# Mutating a nanobody against a SnoaL-like protein

The target is a SnoaL-like domain-containing protein from Xanthobacteraceae.

Target sequence: MDNATIISQLYESFARGDVTAVLERLDPAVEWFEAEGYPAVGGRHVGHAGVVEALSRVAADWDQLALIPDRFVAQDNCVIVLGVVSGSYRASRKSFRSRFAHEWLLRNGLVTLWRAHLDTALVREATTG

Starting nanobody, numbered sequentially rather than by an antibody scheme: QVQLQESGGGLVQAGGSLRLSCAASGRISSDNVVAWFRQTPGKEREFVAAIILSDGKTLYADSVKGRLTISRGNAKNTVSLQMNVLKPDDTAVYYCAAIGFENGQTKAYWGQGTQVTVSS

Predicted structure:
């Protein structure tokens, strides 16, 4: 299975909430980088526990968070995914919608790094209220 | 709508043990993650432990590894956190959360919290 297919299936697993399937594709020492501008969760998280922590914090703070990928670009061990992310901040009830770029690095069919890039000014504006 | 209630908190001496329970008022989907967080005044909630209900996999923060054990409880729709060799730094309000998806979007349900106080 090529890297682009692995990553495409990961987004499908996220969309249906299949955390087990997501973690099965992640190296035990995976580096998971949430965008630095995300309140509380921004920055580096390590391993499966770090990923579950990051996902849990995001779900706690953001209602109706949705990721919709629309383009996959693969070369060697890297897959870049473009799409749209949206959600509502629970405390302010304000929403944002931003294009994203996700960097995925793989080795031997396992993700070793994920990094999110998006417009964190829009995210921060949604948290003010 | 799932309602969560924590229990089992209290005052304990350093080195002691407590067992926390998180009970759900309804069914928790097997796709959900149940996680424990803790919070001290003036700080953000800290991840403690999680269990993935579909396969029973458990995950722990480094700060509690080896001392705390998350598991399914004996009663239906419960998750437990066994806390051993407690330290004053473990003093916090402990929250459980059930985290999953509805209609392709994130959904989280939180309990009200239970106080754990560890005296030196």
């Amino acid at each position: 299975m090529d890297n682009a297919t692995i990553i495409s299936q990961l987004y499908e697993s996220f969309a249906r909430g299949d955390v087990t399937a997501v973690l099965e594709r992640l190296d035990p020492a995976v580096e998971w980088f949430e965008a630095e501008g995300y309140p509380a969760v921004g920055g580096r998280h390590v391993g499966h526990a770090g990923v579950v922590e990051a996902l849990s914090r995001v779900a706690a703070d953001w209602d109706q968070l949705a990721l919709i990928p629309d383009r996959f670009v693969a070369q060697d061990n890297c897959v870049i995914v473009l799409g749209v992310v949206s959600g509502s901040y629970r405390a302010s009830r304000k929403s944002f919608r931003s294009r994203f770029a996700h960097e995925w690095l793989l080795r031997n069919g396992l993700v070793t790094l994920w990094r999110a890039h998006l417009d964190t000014a829009l995210v921060r504006e949604a948290t003010t209220g | 709508q799932v309602q969560l209630q924590e229990s089992g908190g209290g005052l304990v001496q350093a080195g002691g043990s407590l067992r926390l329970s998180c009970a759900a008022s309804g069914r928790i989907s097997s796709d959900n993650v149940v996680a424990w967080f803790r919070q001290t005044p003036g700080k953000e909630r800290e991840f403690v432990a999680a269990i993935i209900l579909s396969d029973g996999k458990t995950l722990y923060a480094d700060s509690v590894k080896g001392r705390l054990t998350i598991s399914r409880g004996n009663a239906k729709n419960t998750v437990s956190l066994q806390m051993n060799v407690l330290k004053p730094d473990d003093t916090a309000v402990y929250y459980c959360a059930a985290i999953g998806f509805e209609n392709g979007q994130t959904k989280a349900y939180w309990g009200q919290g239970t106080q754990v106080t560890v005296s030196s």

All structures and binding effects here are computational predictions, not experimental measurements.

## 1. L59K and A108R

The starting design is the first reference. Its L59, in CDR2, lies against target H48, A49 and V52, and its A108, in CDR3, touches target A59.

The mutant ranks far worse and is dropped. It cannot be placed reliably on the target, so its contacts are unknown. Long, charged side chains may be hard to accommodate at these largely nonpolar contacts.

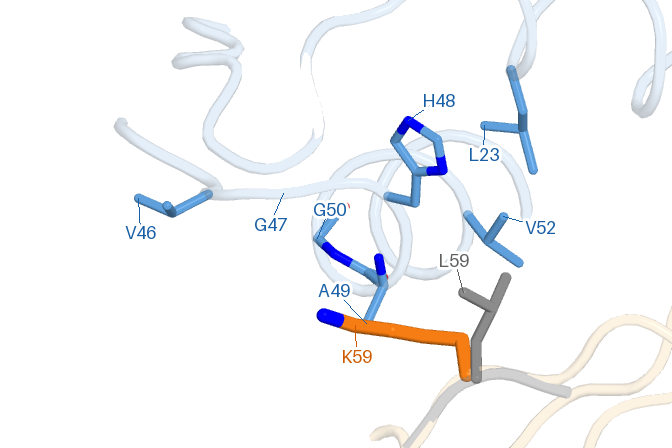
L59K overlaid on the reference pose, with the old side chain gray, the new one orange and target residues, including H48, A49 and V52, blue. Each close-up shows one of several predicted models, with close polar atoms joined by dashes; a bond that most other predictions lack is treated as absent in the text.

## 2. I52L, I99R and Q105L

Binder I52, in CDR2, meets target V19 and L23. In CDR3, I99 rests against target S56 and Q105 against target Q64.

Predicted affinity falls sharply, and the reference stands. No dependable binding geometry emerges. Burying a charge at binder position 99 is a plausible cost, but the three mutations cannot be separated.

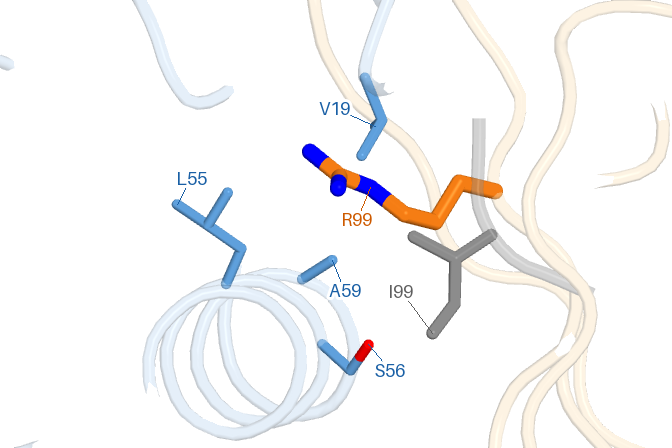
I99R beside target V19, L55, S56 and A59.

## 3. D55Q and L59M

Both mutations are in CDR2, where D55 touches and hydrogen-bonds to target T20, and L59 covers target H48, A49 and V52.

The pair is predicted to impair binding and is not kept. Binder Q55 still touches target T20 but loses the hydrogen bond, while M59 retains leucine's partners. The missing bond is the most visible explanation, although the more flexible methionine may also contribute.

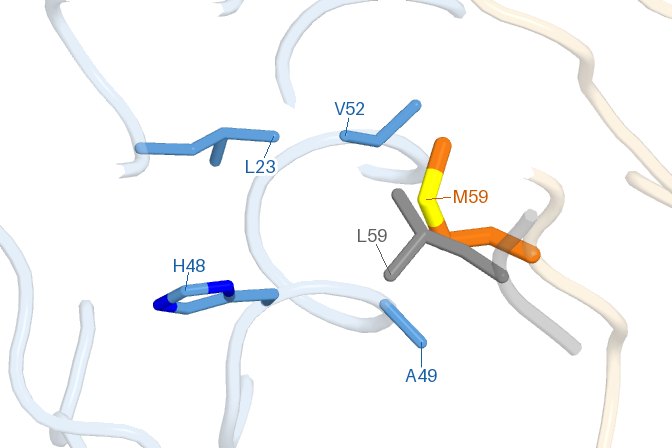
L59M with target L23, H48, A49 and V52.

## 4. D31N and K57R

Binder D31, in CDR1, only grazes target G17. K57, in CDR2, forms a hydrogen bond with target H48.

Predicted affinity is about the same, so the reference is retained. Binder N31 brushes target R16 and G17, and the new arginine keeps the bond to H48 while reaching target L23. Both changes appear tolerated, probably because one is peripheral and the other preserves a long hydrogen-bond donor.

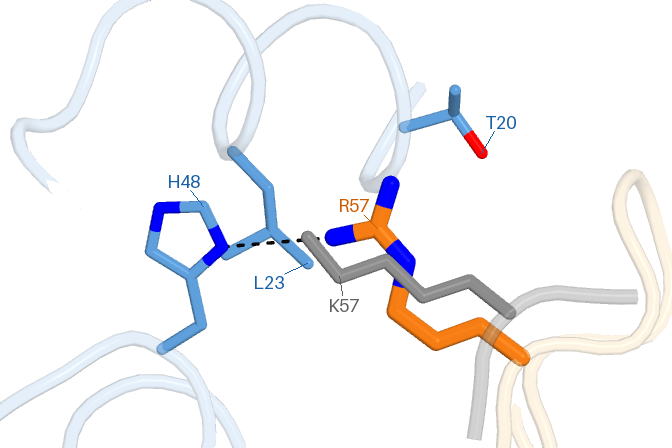
K57R near target T20, L23 and H48.

## 5. D55E and A108L

This mutant lengthens binder D55, a hydrogen-bond partner of target T20, and enlarges binder A108, which sits against target A59.

It ranks far worse and is discarded. With no reliable complex to inspect, the cause is uncertain. Glutamate may overshoot the threonine, or leucine may crowd the target helix, as arginine may do at the same position in mutant 1.

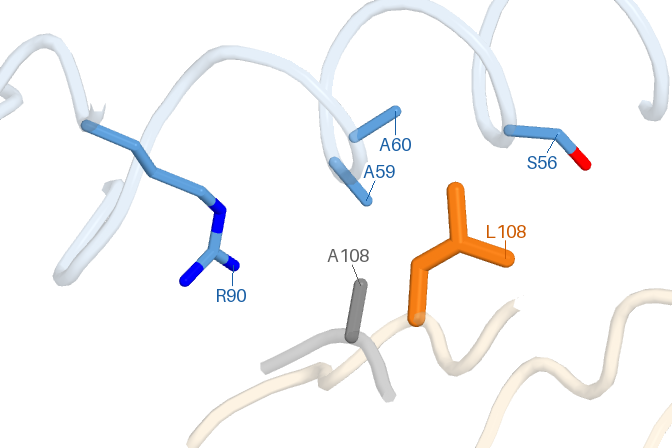
A108L among target S56, A59, A60 and R90.

## 6. I52T and S54E

In CDR2, I52 makes hydrophobic contact with target V19 and L23, and S54 hydrogen-bonds to target T20.

Predicted affinity is much lower, and neither mutation is kept. The mutant's placement is too uncertain to assign contacts. Threonine offers less nonpolar surface than isoleucine, and glutamate adds length and charge where a small hydroxyl fits, so either could be responsible.

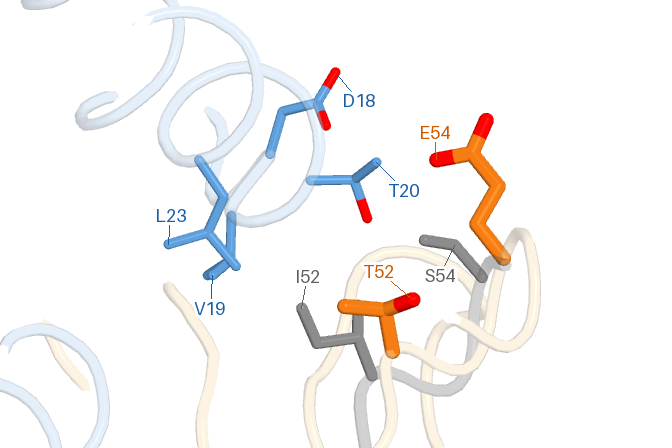
I52T and S54E beside target D18, V19, T20 and L23.

## 7. D31N and A108G

D31N returns at the binder's glancing contact with target G17. A108G removes the CDR3 methyl group that touches target A59.

Predicted affinity rises sharply, and this mutant becomes the reference. The backbone of binder G108 now hydrogen-bonds to target R90. Binder I99 gains contact with target A59, and binder W110 bonds to the backbone of target A60, while N31 remains peripheral.

Since D31N also appears in the neutral mutant 4, glycine is the likelier cause, though it is not tested alone. Its small size and backbone freedom may let CDR3 settle closer to the helix.

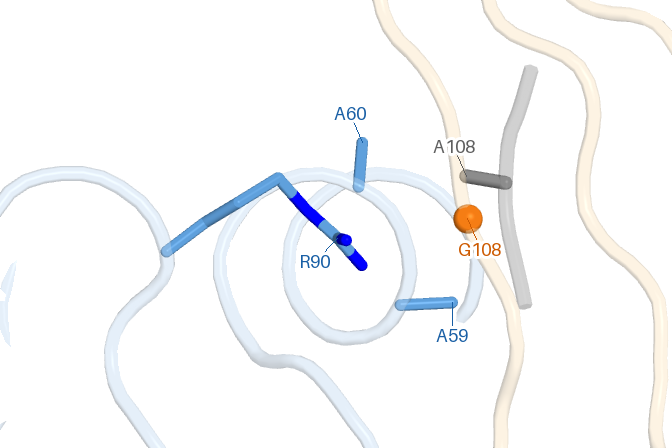
A108G with target A59, A60 and R90.

## 8. T106G and G108A

Binder T106 nestles against target A59 and L65 and hydrogen-bonds to the target backbone at W62, Q64 and L65, partly through its own backbone. G108, bonded to target R90, reverts to alanine.

The mutant ranks worse, leaving the reference in place. Binder G106 only skims target W62 and R90, and A108 touches target A60 without the bond to R90. The recent gains at binder I99 and W110 disappear, as does the contact of binder I52 with target V19. The loop probably loses both an anchor on the target strand and its close approach to the helix.

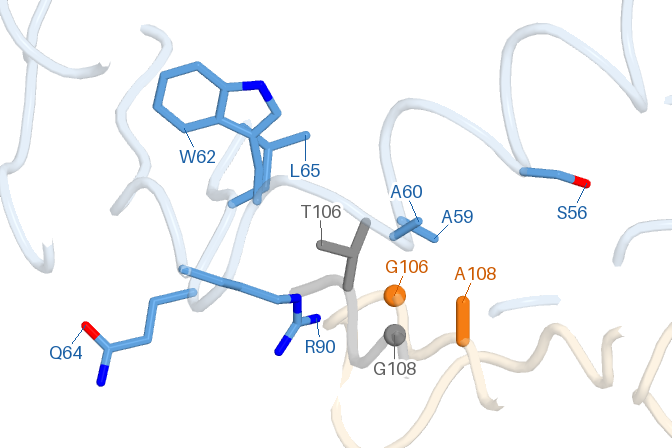
T106G and G108A near target A59, A60, W62, Q64, L65 and R90.

## 9. I99Y and Y109N

In CDR3, I99 lies against target S56 and A59, whereas Y109 has no consistent contact with the target.

Together the mutations are predicted to improve binding, and both enter the reference. Binder Y99 spans target L55, S56 and A59 and hydrogen-bonds to S56, while N109 lightly touches target A60 and R90. Framework F37 gains contact with target E53, though binder D55 loses its packing against target T20 and W110 its bond to target A60.

Tyrosine plausibly suits this helix by combining a broad ring with a polar group, but Y109N may share the credit.

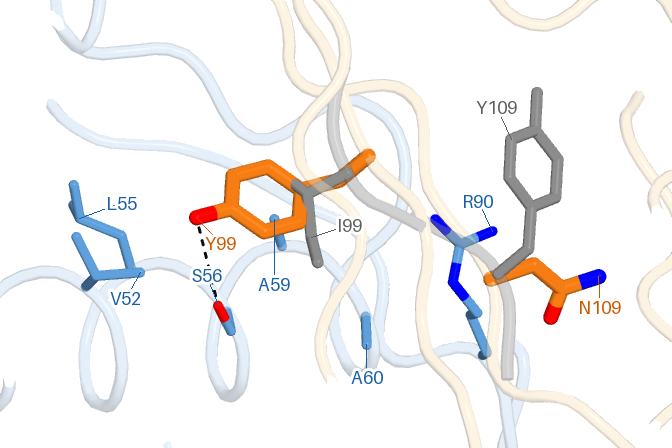
I99Y and Y109N with target L55, S56, A59, A60 and R90.

## 10. L59I and N109F

Binder L59, over target H48, A49 and V52, becomes its beta-branched isomer. Binder N109, at the fringe of target A60 and R90, becomes aromatic.

Predicted affinity falls, so the reference holds. Binder I59 keeps target A49 and V52 but loses H48, and F109 merely grazes target R90. In the framework, F47 gains target V52 while F37 loses target E53. Branching nearer the backbone may cover leucine's patch less well, although a cost from phenylalanine is also possible.

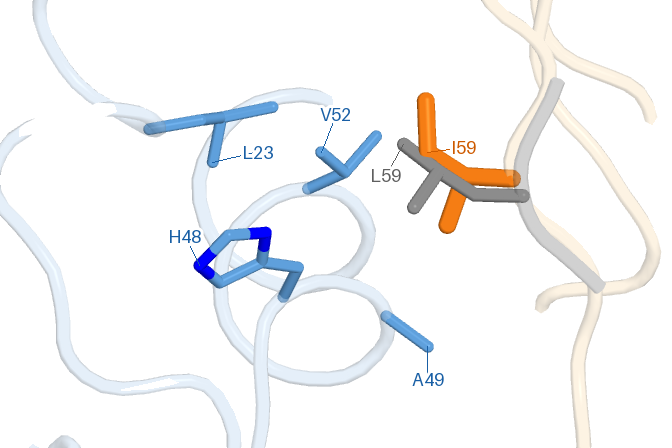
L59I beside target L23, H48, A49 and V52.

## 11. I52M and Y99W

In this reference, binder I52 only brushes target V19, T20 and L23. Binder Y99 covers target L55, S56 and A59, with a hydrogen bond to S56.

The ranking is essentially unchanged, and the mutant is not adopted. Binder W99 preserves tyrosine's interactions and reaches target V19, binder F101 gains target F14, and M52 stays marginal. Position 99 seems to accept either large aromatic able to hydrogen-bond, with no evident reward for the extra contacts.

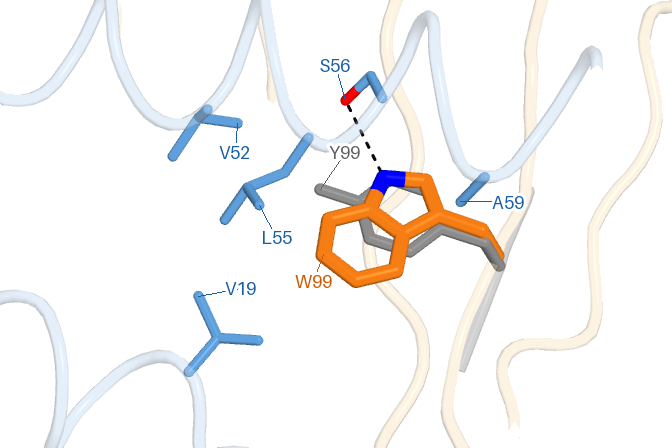
Y99W among target V19, V52, L55, S56 and A59.

## 12. A50Y and L59T

In CDR2, A50 makes only slight contact with target V52, which binder L59 also touches along with target H48 and A49.

This mutant ranks far worse and is set aside. Binder Y50 reaches target L23 and V52, but T59 retains just a trace of contact with target A49. Binder Y99 loses its bond to target S56, even as F47, Y99 and F101 pick up nonpolar contacts. Threonine probably leaves leucine's patch poorly covered, and the added ring may shift the neighbouring interface.

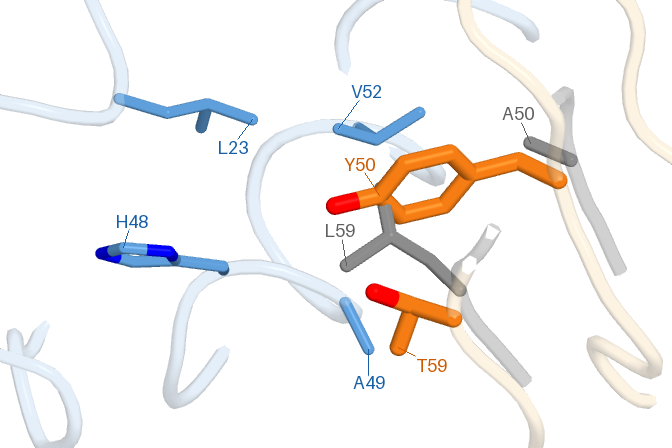
A50Y and L59T with target L23, H48, A49 and V52.

## 13. G56D, G100R and K107D

Neither G56 in CDR2 nor G100 in CDR3 contacts the target consistently, and binder K107 only skims target Q64.

Predicted affinity is higher, and all three mutations pass into the reference. None of the new residues holds a lasting target contact. Elsewhere, binder N32 gains contact with target G17, and T106 loses its bond to the backbone of target W62. These contacts do not explain the gain; altered loop shape or overall charge might.

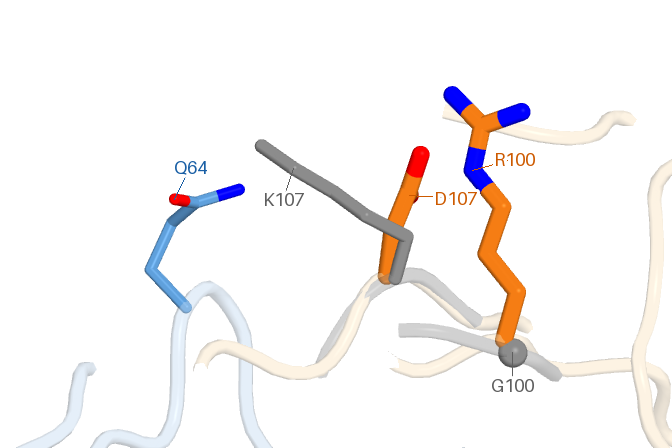
K107D and G100R shown with target Q64.

## 14. D55S and F101Y

Binder D55 touches and hydrogen-bonds to target T20, and F101, in CDR3, lies against target G17.

Predicted affinity hardly moves, and the reference stays. Binder S55 keeps the bond to T20 with less packing, and Y101 adds target V19. Meanwhile, binder S54 loses its bond to T20 and Y99 its contact with target L55. Gains and losses may cancel. Alongside mutants 3 and 5, this suggests that a short polar side chain matters more than charge at binder position 55.

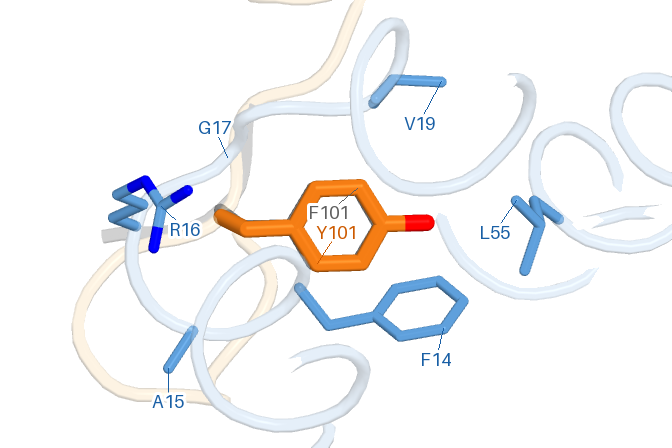
F101Y near target F14, G17, V19 and L55.

## 15. Y99N and E102I

In CDR3, Y99 spreads across target L55, S56 and A59 and bonds to S56, while E102 just reaches target A15.

The mutations are predicted to impair binding and are not kept. Binder N99 retains only target A59. I102 makes faint contacts with target A15, R16, G17 and L65, and the backbone bond between binder G104 and target A15 disappears. Losing the aromatic surface is a likely cost, though isoleucine may also disturb the loop.

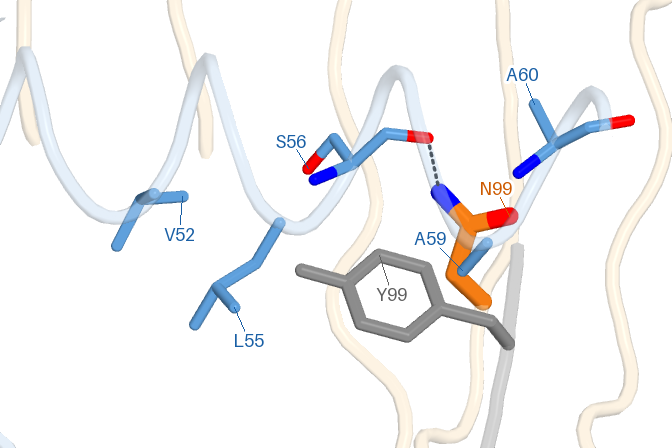
Y99N beside target V52, L55, S56, A59 and A60.

## The best design and what the predictions favor

Mutant 13 is the best design and ranks far better than the start. It carries D31N, G56D, I99Y, G100R, K107D, A108G and Y109N, and its interface is predicted with confidence.

Final sequence: QVQLQESGGGLVQAGGSLRLSCAASGRISSNNVVAWFRQTPGKEREFVAAIILSDDKTLYADSVKGRLTISRGNAKNTVSLQMNVLKPDDTAVYYCAAYRFENGQTDGNWGQGTQVTVSS

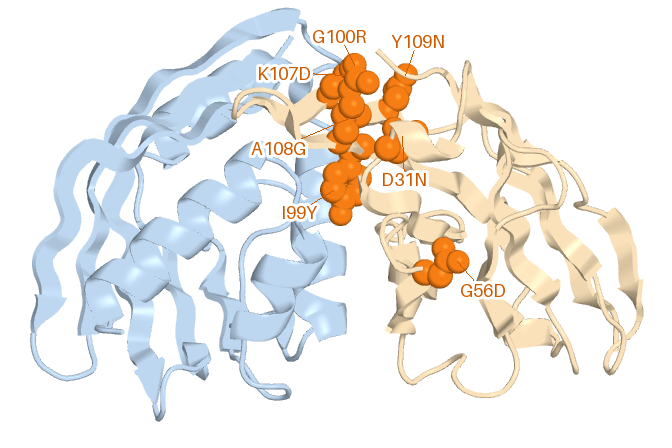
The final complex, with the target pale blue, the binder pale orange and side chains that differ from the start as orange spheres.

In CDR3, the predictions favor tyrosine or tryptophan at 99 against target L55, S56 and A59, threonine at 106 along target Q64 and L65, and glycine at 108 beside target R90. Binder N109 also bonds to R90 in the final model. Framework F37, F47 and W110, never mutated, lay aromatic surface along the target helix from E53 to A60.

In CDR2, they favor leucine at 59 over target H48, A49 and V52, and short hydrogen-bonding residues at 54 and 55 facing target T20. Isoleucine or methionine appears acceptable at binder position 52.

The binder substitutions to avoid are bulk at 108, glycine at 106, arginine or asparagine at 99, longer side chains at 54 or 55, leucine or threonine at 52, and the tested replacements of L59. Every mutant combines mutations, so each of these preferences remains an inference.